Interviewer: The target is the reverse transcriptase zinc-binding domain-containing protein from Plakobranchidae: MGKTGRAMYRHMNSTKPKDDIRSIPRKDQATIFRLRTEHAPLNQHLNRTNPEHPPMCPLCNHQFETVPHLLLHCPNLQDLRKQLLPTAPDINKTLYSNREQLMKTSTYYFMAMGRRAAAQRPLDY

The starting minibinder is: QSEEEEREEYYRELASLIKIIIRIIKKQMKESEENGDYSYDSYIEAMINHAEDLAEFAPKYRKEFRRELRRLRRKLRRRRQ

Folding the sequences together gives this model.
């Protein structure tokens, strides 16, 4: 008999996550791509290519240093997350988002890496 | 949406982000002073440098942000005694 079409319903309810990766500076694009592909120089990634390199997060020493740990879970980064990442963040909201949020995520990564480096630096006298 | 309107929106987004960075800088500087722990000063200066880099993409706001960031950098450097 006739086909039951859902085309109108699908069109009205169709949404795409916004991904403004092409709208941000190339330096920030590179940062976001490294996070999306898990090729940022985080300790779990480094451990996979060199087993003598410890995989632990150097900020908390409690979990492996992975992209989800950095973005979502590390307690020593909670203050930065509150300022720069979405409420109740997840990988999609942080890495596949509008231009403004992608710039905030890139800034978050920069600050997290800087804090990481500072925490490992010996005290000068 | 015109190219000019899109550009103005981007400048406002950058300005908002730079203001967040400045707030984080000020908070860290205050915490360092309260704790007497200046081991994070190079990290603070790196945050200032990052904010200056972002301001280059927002020419309408660049002068005001660079003035504030220069003030913070001078304060950062003077407190090491």
């Amino acid at each position: 008999m006739g086909k039951t079409g859902r085309a109108m319903y699908r069109h009205m309810n169709s949404t795409k996550p916004k991904d403004d990766i092409r709208s941000i500076p190339r330096k920030d694009q590179a940062t976001i791509f490294r996070l999306r592909t898990e090729h940022a120089p985080l300790n779990q990634h480094l451990n996979r290519t060199n087993p003598e390199h410890p995989p632990m997060c150097p900020l908390c020493n409690h979990q492996f240093e992975t992209v989800p740990h950095l973005l979502l879970h590390c307690p020593n980064l909670q203050d930065l997350r509150k300022q720069l990442l979405p409420t109740a963040p997840d990988i999609n909201k942080t890495l596949y988002s509008n231009r403004e949020q992608l710039m905030k995520t890139s800034t978050y990564y920069f600050m997290a890496m800087g804090r990481r480096a500072a925490a490992q630096r010996p005290l000068d006298y | 949406q015109s190219e000019e309107e899109e550009r103005e929106e981007y400048y406002r987004e950058l300005a908002s982000l730079i203001k967040i960075i400045i707030r984080i800088i000020k908070k860290q500087m205050k915490e360092s002073e309260e704790n007497g722990d200046y081991s994070y000063d190079s990290y603070i200066e790196a945050m200032i440098n990052h904010a200056e880099d972002l301001a280059e993409f927002a020419p309408k706001y660049r002068k005001e942000f660079r003035r504030e960031l220069r003030r913070l950098r001078r304060k950062l450097r003077r407190r090491r005694q």

Every structure and effect on binding here is computed rather than measured.

If p.Leu17Thr + p.Ser39Trp were made, would you call the result a stronger or weaker binder?

Designer: Far weaker, by prediction. The binder's Leu17, in helix 1, rests against the target's Met103, Lys104 and Thr107, while its loop residue Ser39 only grazes target Leu123. The variant cannot be placed reliably. Shortening a hydrophobic anchor is a plausible cause, but the two changes come together.

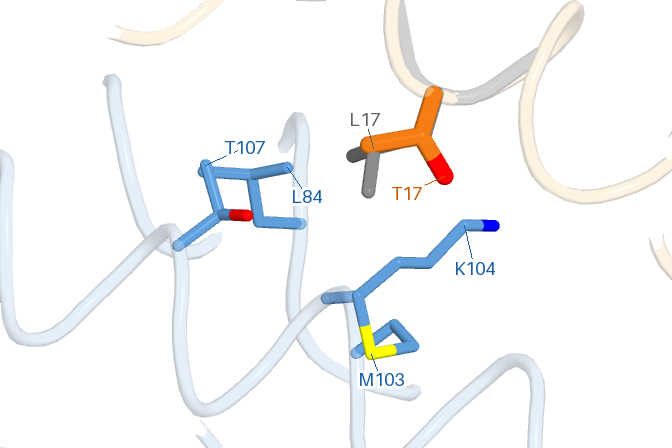
p.Leu17Thr is overlaid on the earlier pose near target Met103, Lys104 and Thr107, with the old side chain gray, the new orange and target residues blue. Only one of the repeated predictions is pictured each time, with dashes for its possible hydrogen bonds; the discussion ignores those that don't recur across predictions.

Interviewer: Back on the starting sequence, does p.Ile24Lys strengthen the binder's hold?

Designer: No, predicted binding gets much weaker. Ile24, on binder helix 1, nestles among the target's Leu80, Gln83 and Met111. With lysine, no dependable pose emerges, probably because a charge is costly to bury in that greasy patch.

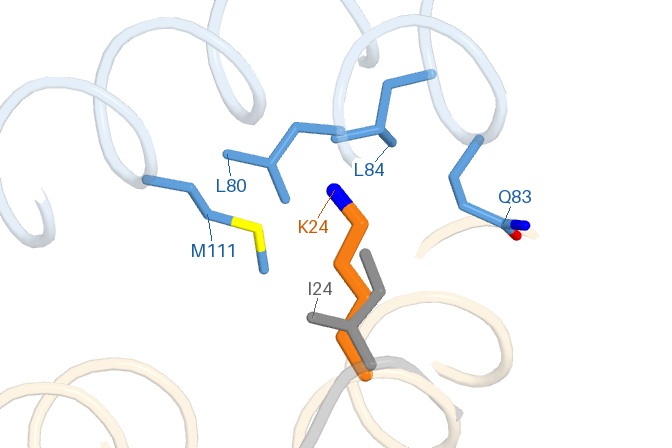
p.Ile24Lys is overlaid on the earlier pose beside target Leu80, Gln83, Leu84 and Met111.

Interviewer: Is binding diminished in the p.Glu9Asp variant?

Designer: No, it is predicted to be about the same. Either acid at this helix 1 position just brushes target Arg99. A salt bridge between binder Asp53 and target Lys27 disappears at no evident cost. The parent sequence stays.

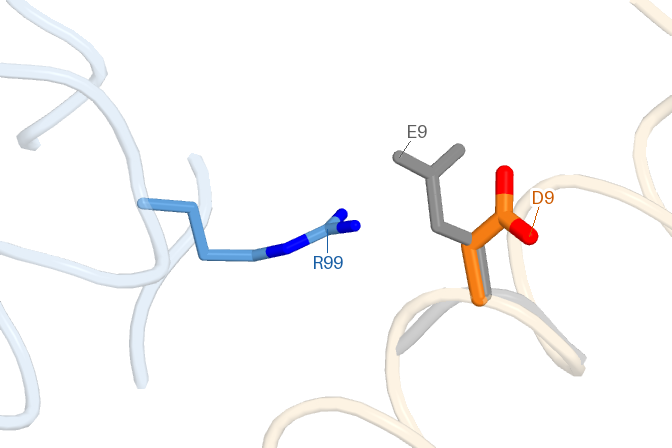
p.Glu9Asp is shown with target Arg99.

Interviewer: Would p.Ala46Ser help or hurt the interaction?

Designer: Help greatly, the prediction says. Alanine and serine, here in binder helix 2, both make only glancing contact with target Phe110, so the contacts don't explain the gain. Ser46 joins the parent sequence.

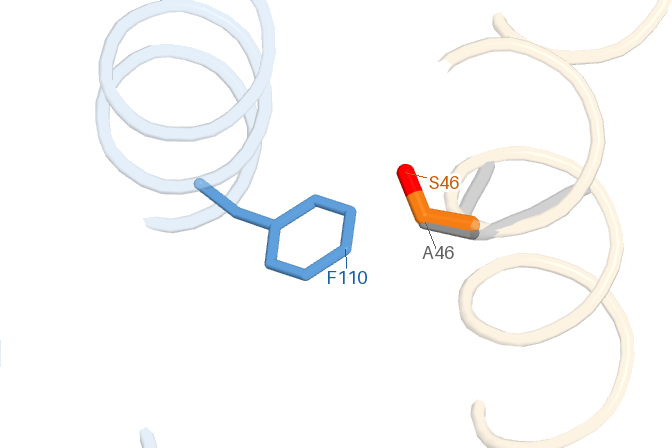
p.Ala46Ser is shown with target Phe110.

Interviewer: With p.Ile20His + p.Ile24His, would you expect a stronger or weaker binder?

Designer: Much weaker, as modelled. Binder Ile20 leans on target Leu84, beside the patch that binder Ile24 covers. With both histidines, the binder finds no convincing placement. Polar rings presumably suit this surface poorly, though this trial cannot divide the blame.

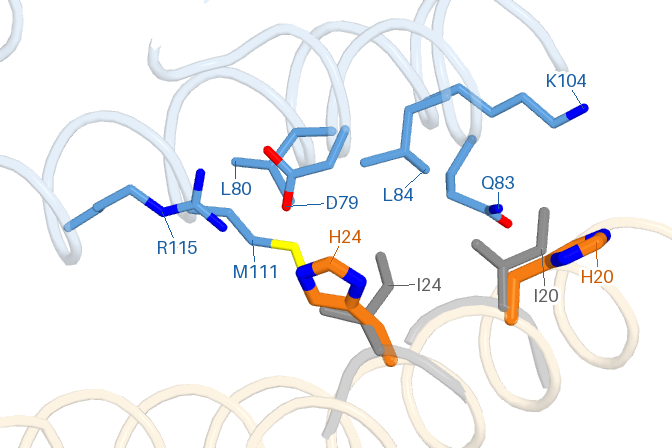
p.Ile20His + p.Ile24His is overlaid on the earlier pose near target Leu80, Gln83, Leu84 and Met111.

Interviewer: Does p.Ile20Tyr alone strengthen the hold?

Designer: No, computed binding is far weaker. Where isoleucine meets target Leu84, tyrosine has no consistent partner, and the binder adopts another pose. I infer that the ring is too bulky for the original fit.

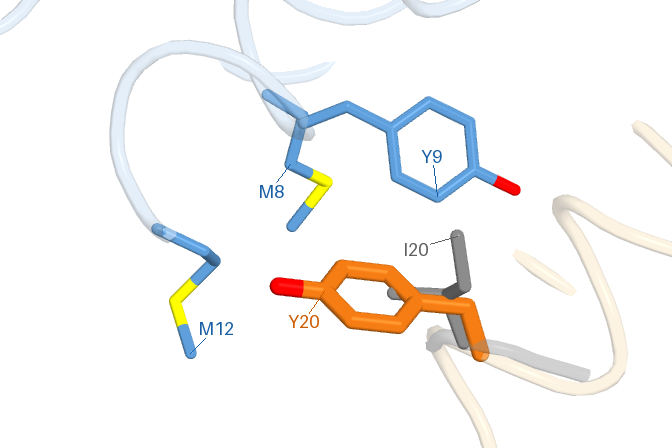
p.Ile20Tyr is shown near target Met8, Tyr9 and Met12, with the old binder overlaid on the new pose.

Interviewer: Is binding diminished with p.Glu13Tyr?

Designer: Yes, sharply, in the prediction. Glu13, on binder helix 1, forms a salt bridge with target Arg99 and lies against target Glu100 despite their like charges. Tyrosine keeps the Glu100 contact but loses the bridge, which apparently matters more than relieving the repulsion.

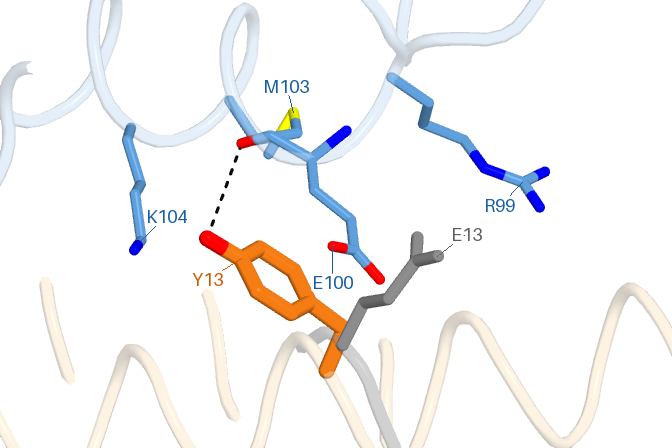
p.Glu13Tyr is shown with target Arg99, Glu100, Met103 and Lys104.

Interviewer: Would p.Glu9Leu + p.Leu54Phe help or hurt?

Designer: Neither, really, as computed. Binder Leu9 still only skims target Arg99. In binder helix 2, Leu54 lightly touches target Met103 and Thr107, whereas phenylalanine presses on target Asp28. The binder's Tyr10 and Leu14 also settle against target Met103, but the added contacts bring no clear benefit, and neither change is kept.

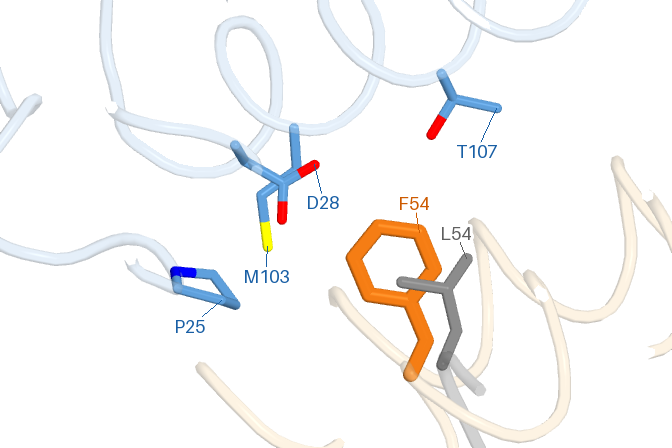
p.Leu54Phe is shown with target Pro25, Asp28, Met103 and Thr107.

Interviewer: If p.Glu9Val were made, would the binder be stronger or weaker?

Designer: Neither; predicted binding is comparable. Valine, like glutamate, hardly reaches target Arg99. Acidic and hydrophobic side chains both pass here, suggesting a peripheral position.

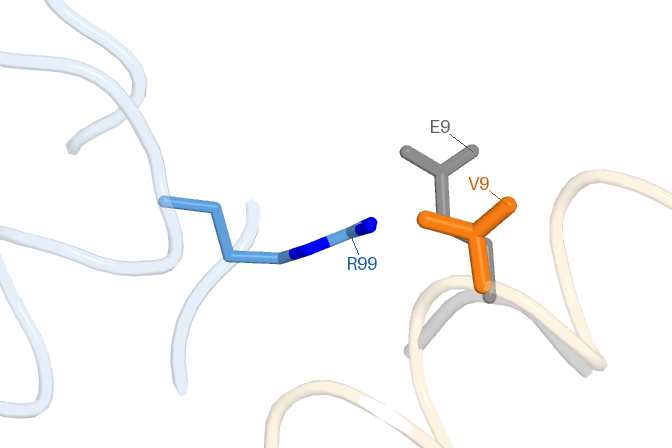
p.Glu9Val is shown with target Arg99.

Interviewer: Does p.Ser39Trp + p.His50Phe tighten the hold?

Designer: No, modelled binding gets far weaker. Binder Ser39 grazes target Arg121, and tryptophan lies against it. His50, in binder helix 2, rests on target Phe110; phenylalanine keeps that contact and adds target Thr107. The extra packing doesn't explain the loss. Both trials containing Trp39 fare badly, but neither isolates it.

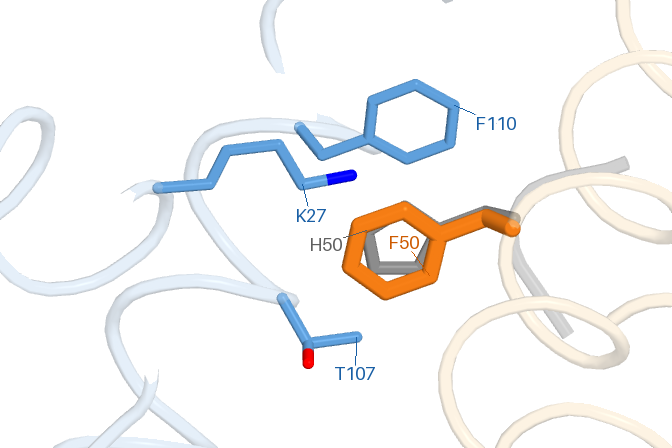
p.His50Phe is shown with target Lys27, Thr107 and Phe110.

Interviewer: Is binding diminished in the p.Ser39Glu variant?

Designer: No, the prediction is essentially level. Glutamate could in principle pair with target Arg121, but it only brushes it, as serine does. Binder Ile20 gains contact with target Gln83. The parent sequence keeps Ser39.

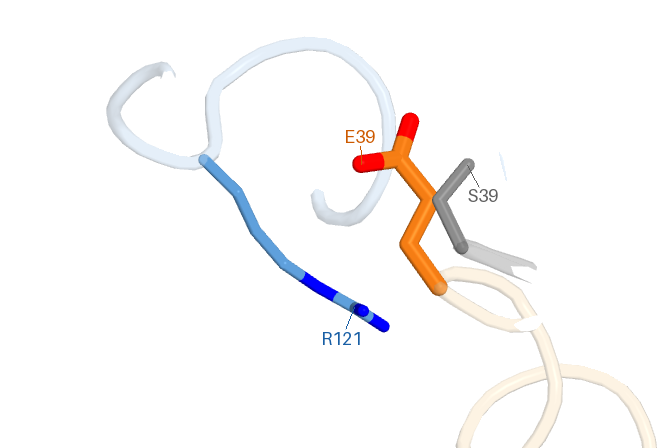
p.Ser39Glu is shown with target Arg121.

Interviewer: Would p.Ser46Asn help or hurt?

Designer: Neither, by prediction. Asparagine has the same faint contact with target Phe110 as serine. Since it matches serine, which beats alanine, a compact polar residue may suit this spot. Ser46 stays in the binder.

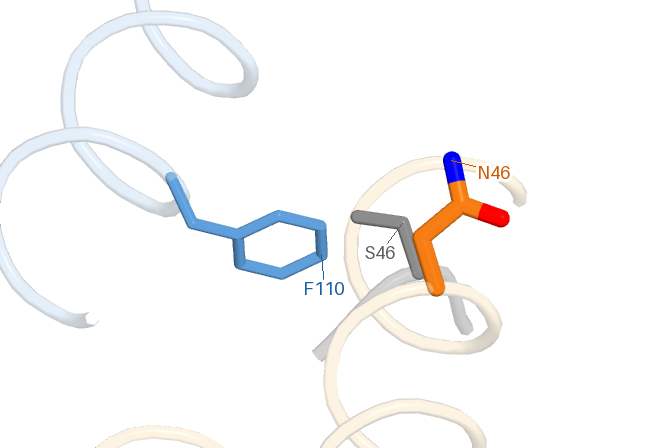
p.Ser46Asn is shown with target Phe110.

Interviewer: Would you call the p.Ile24Tyr variant a stronger or weaker binder?

Designer: Weaker, as predicted. Tyrosine retains isoleucine's contacts with target Leu80, Gln83 and Met111 and adds a hydrogen bond to the backbone of target Asp79. Elsewhere, binder Ile20 and Ser46 gain packing with target Gln83 and Phe110 respectively, and binder His50 hydrogen-bonds to target Thr107. However, binder Ile21 loses target Met111, so the larger ring may disturb the close hydrophobic fit.

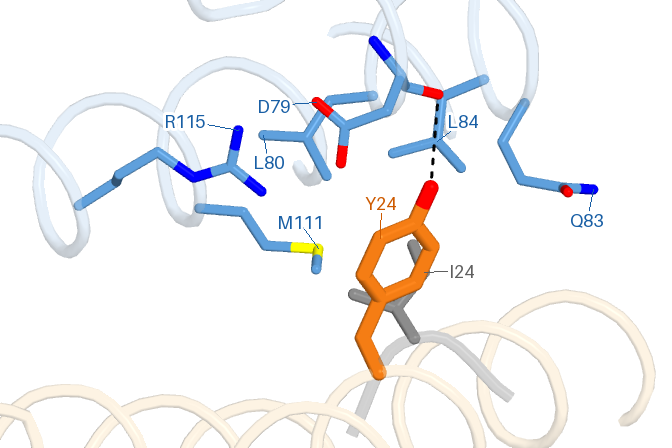
p.Ile24Tyr is shown with target Asp79, Leu80, Gln83 and Met111.

Interviewer: Does p.His50Arg strengthen the hold?

Designer: No, expected binding stays roughly where it was. Arginine preserves histidine's packing against target Phe110, adding a salt bridge to target Asp28 and a hydrogen bond to target Thr107. Perhaps the cost of immobilizing and desolvating a long, charged side chain offsets them. It isn't adopted.

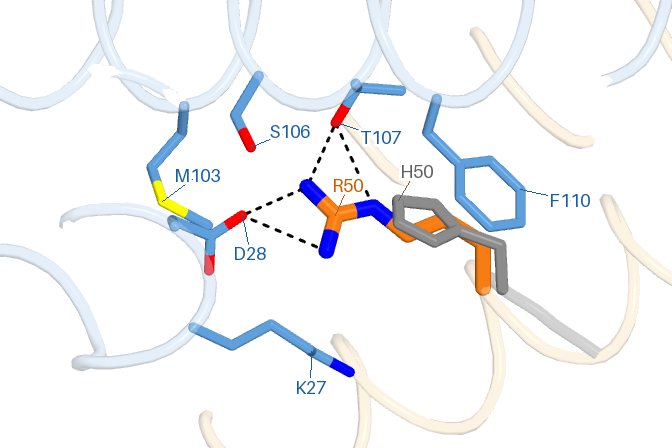
p.His50Arg is shown with target Asp28, Thr107 and Phe110.

Interviewer: Is binding diminished with p.Met47Ile + p.His50Tyr?

Designer: No; it is predicted to be enhanced. In binder helix 2, Ile47 sits on target Met111, as methionine does. Binder Tyr50 keeps target Phe110 and both packs against and hydrogen-bonds to target Thr107. Binder Ile24 gains target Leu84, while binder Phe57 leaves target Pro25. A less flexible hydrophobic residue and a ring bearing a hydroxyl could each contribute, so neither gets sole credit. Both enter the parent sequence.

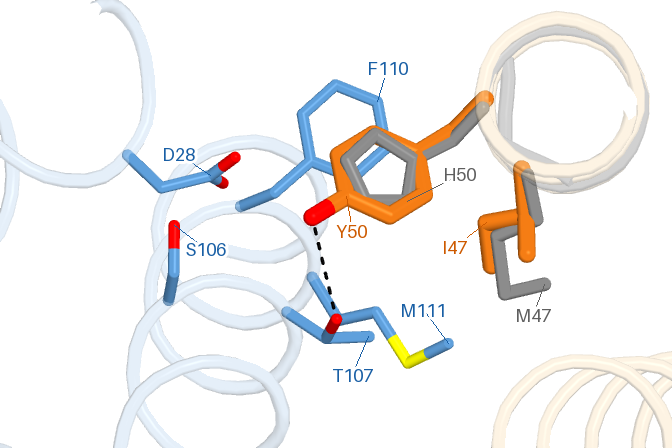
p.Met47Ile + p.His50Tyr is shown with target Thr107, Phe110 and Met111.

Interviewer: Would p.Ser42Gln help or hurt?

Designer: Neither, really, in the prediction. At this helix 2 position, serine and the longer glutamine both scarcely meet target Arg121. Serine remains.

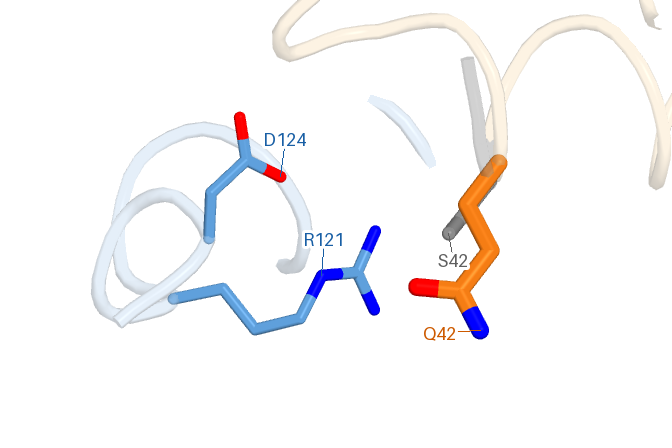
p.Ser42Gln is shown with target Arg121 and Asp124.

Interviewer: If p.Gln28Leu + p.Ser42Asp were made, would the result be stronger or weaker?

Designer: Far weaker, as computed. In the parent sequence, Gln28 on helix 1 skims target Leu80 and Arg115, and Ser42 skims target Arg121. The variant sits differently: its Leu28 lies against target Ser14 and Thr15, and its Asp42 has no stable partner. A new hydrophobic spot might encourage another pose, but either change could be responsible.

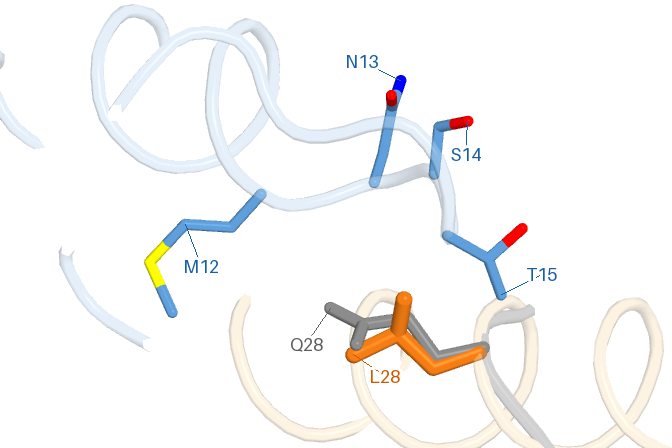
p.Gln28Leu is shown near target Ser14 and Thr15, with the old binder overlaid on the new pose.

Interviewer: Which design comes out best overall?

Designer: The one carrying p.Ala46Ser + p.Met47Ile + p.His50Tyr. It has a confidently modelled interface and is predicted to bind far better than the start: QSEEEEREEYYRELASLIKIIIRIIKKQMKESEENGDYSYDSYIESIINYAEDLAEFAPKYRKEFRRELRRLRRKLRRRRQ

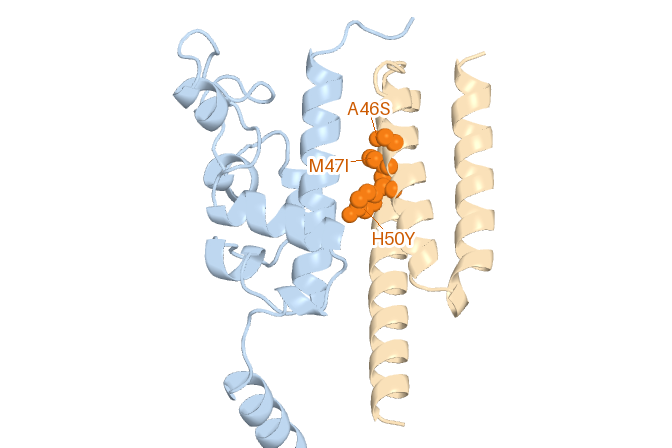
The final complex shows the target in pale blue and the binder in pale orange, with side chains that differ from the start as orange spheres.

Interviewer: What does this target want from a binder?

Designer: The predictions favor an aliphatic stripe on binder helix 1, made of Leu17, Ile20, Ile21 and Ile24, covering the target surface around Leu80, Leu84, Met103, Thr107 and Met111. Polar contacts flank it: the binder's acidic Glu13 pairs with target Arg99, and its Arg23 hydrogen-bonds to target Gln83.

On binder helix 2, they favor serine or asparagine at 46, and hydrophobic Ile47 together with aromatic Tyr50, facing target Met111, Phe110 and Thr107. The binder's Tyr10, Tyr40 and Tyr43 also lie against the target, with Tyr43 hydrogen-bonding to the backbone of target Met111, though no trial varies them. Binder position 9 is tolerant.

They disfavor charged residues or rings in place of the binder's Ile24, a bulky ring at 20, and trading the salt bridge at 13 for tyrosine. The binder's Thr17, His20, Leu28, Trp39, Asp42 and Phe50 are suspect, but appear only in paired changes. Extra contacts alone are a poor guide: the predictions favor keeping the snug hydrophobic core and refining the residues beside it.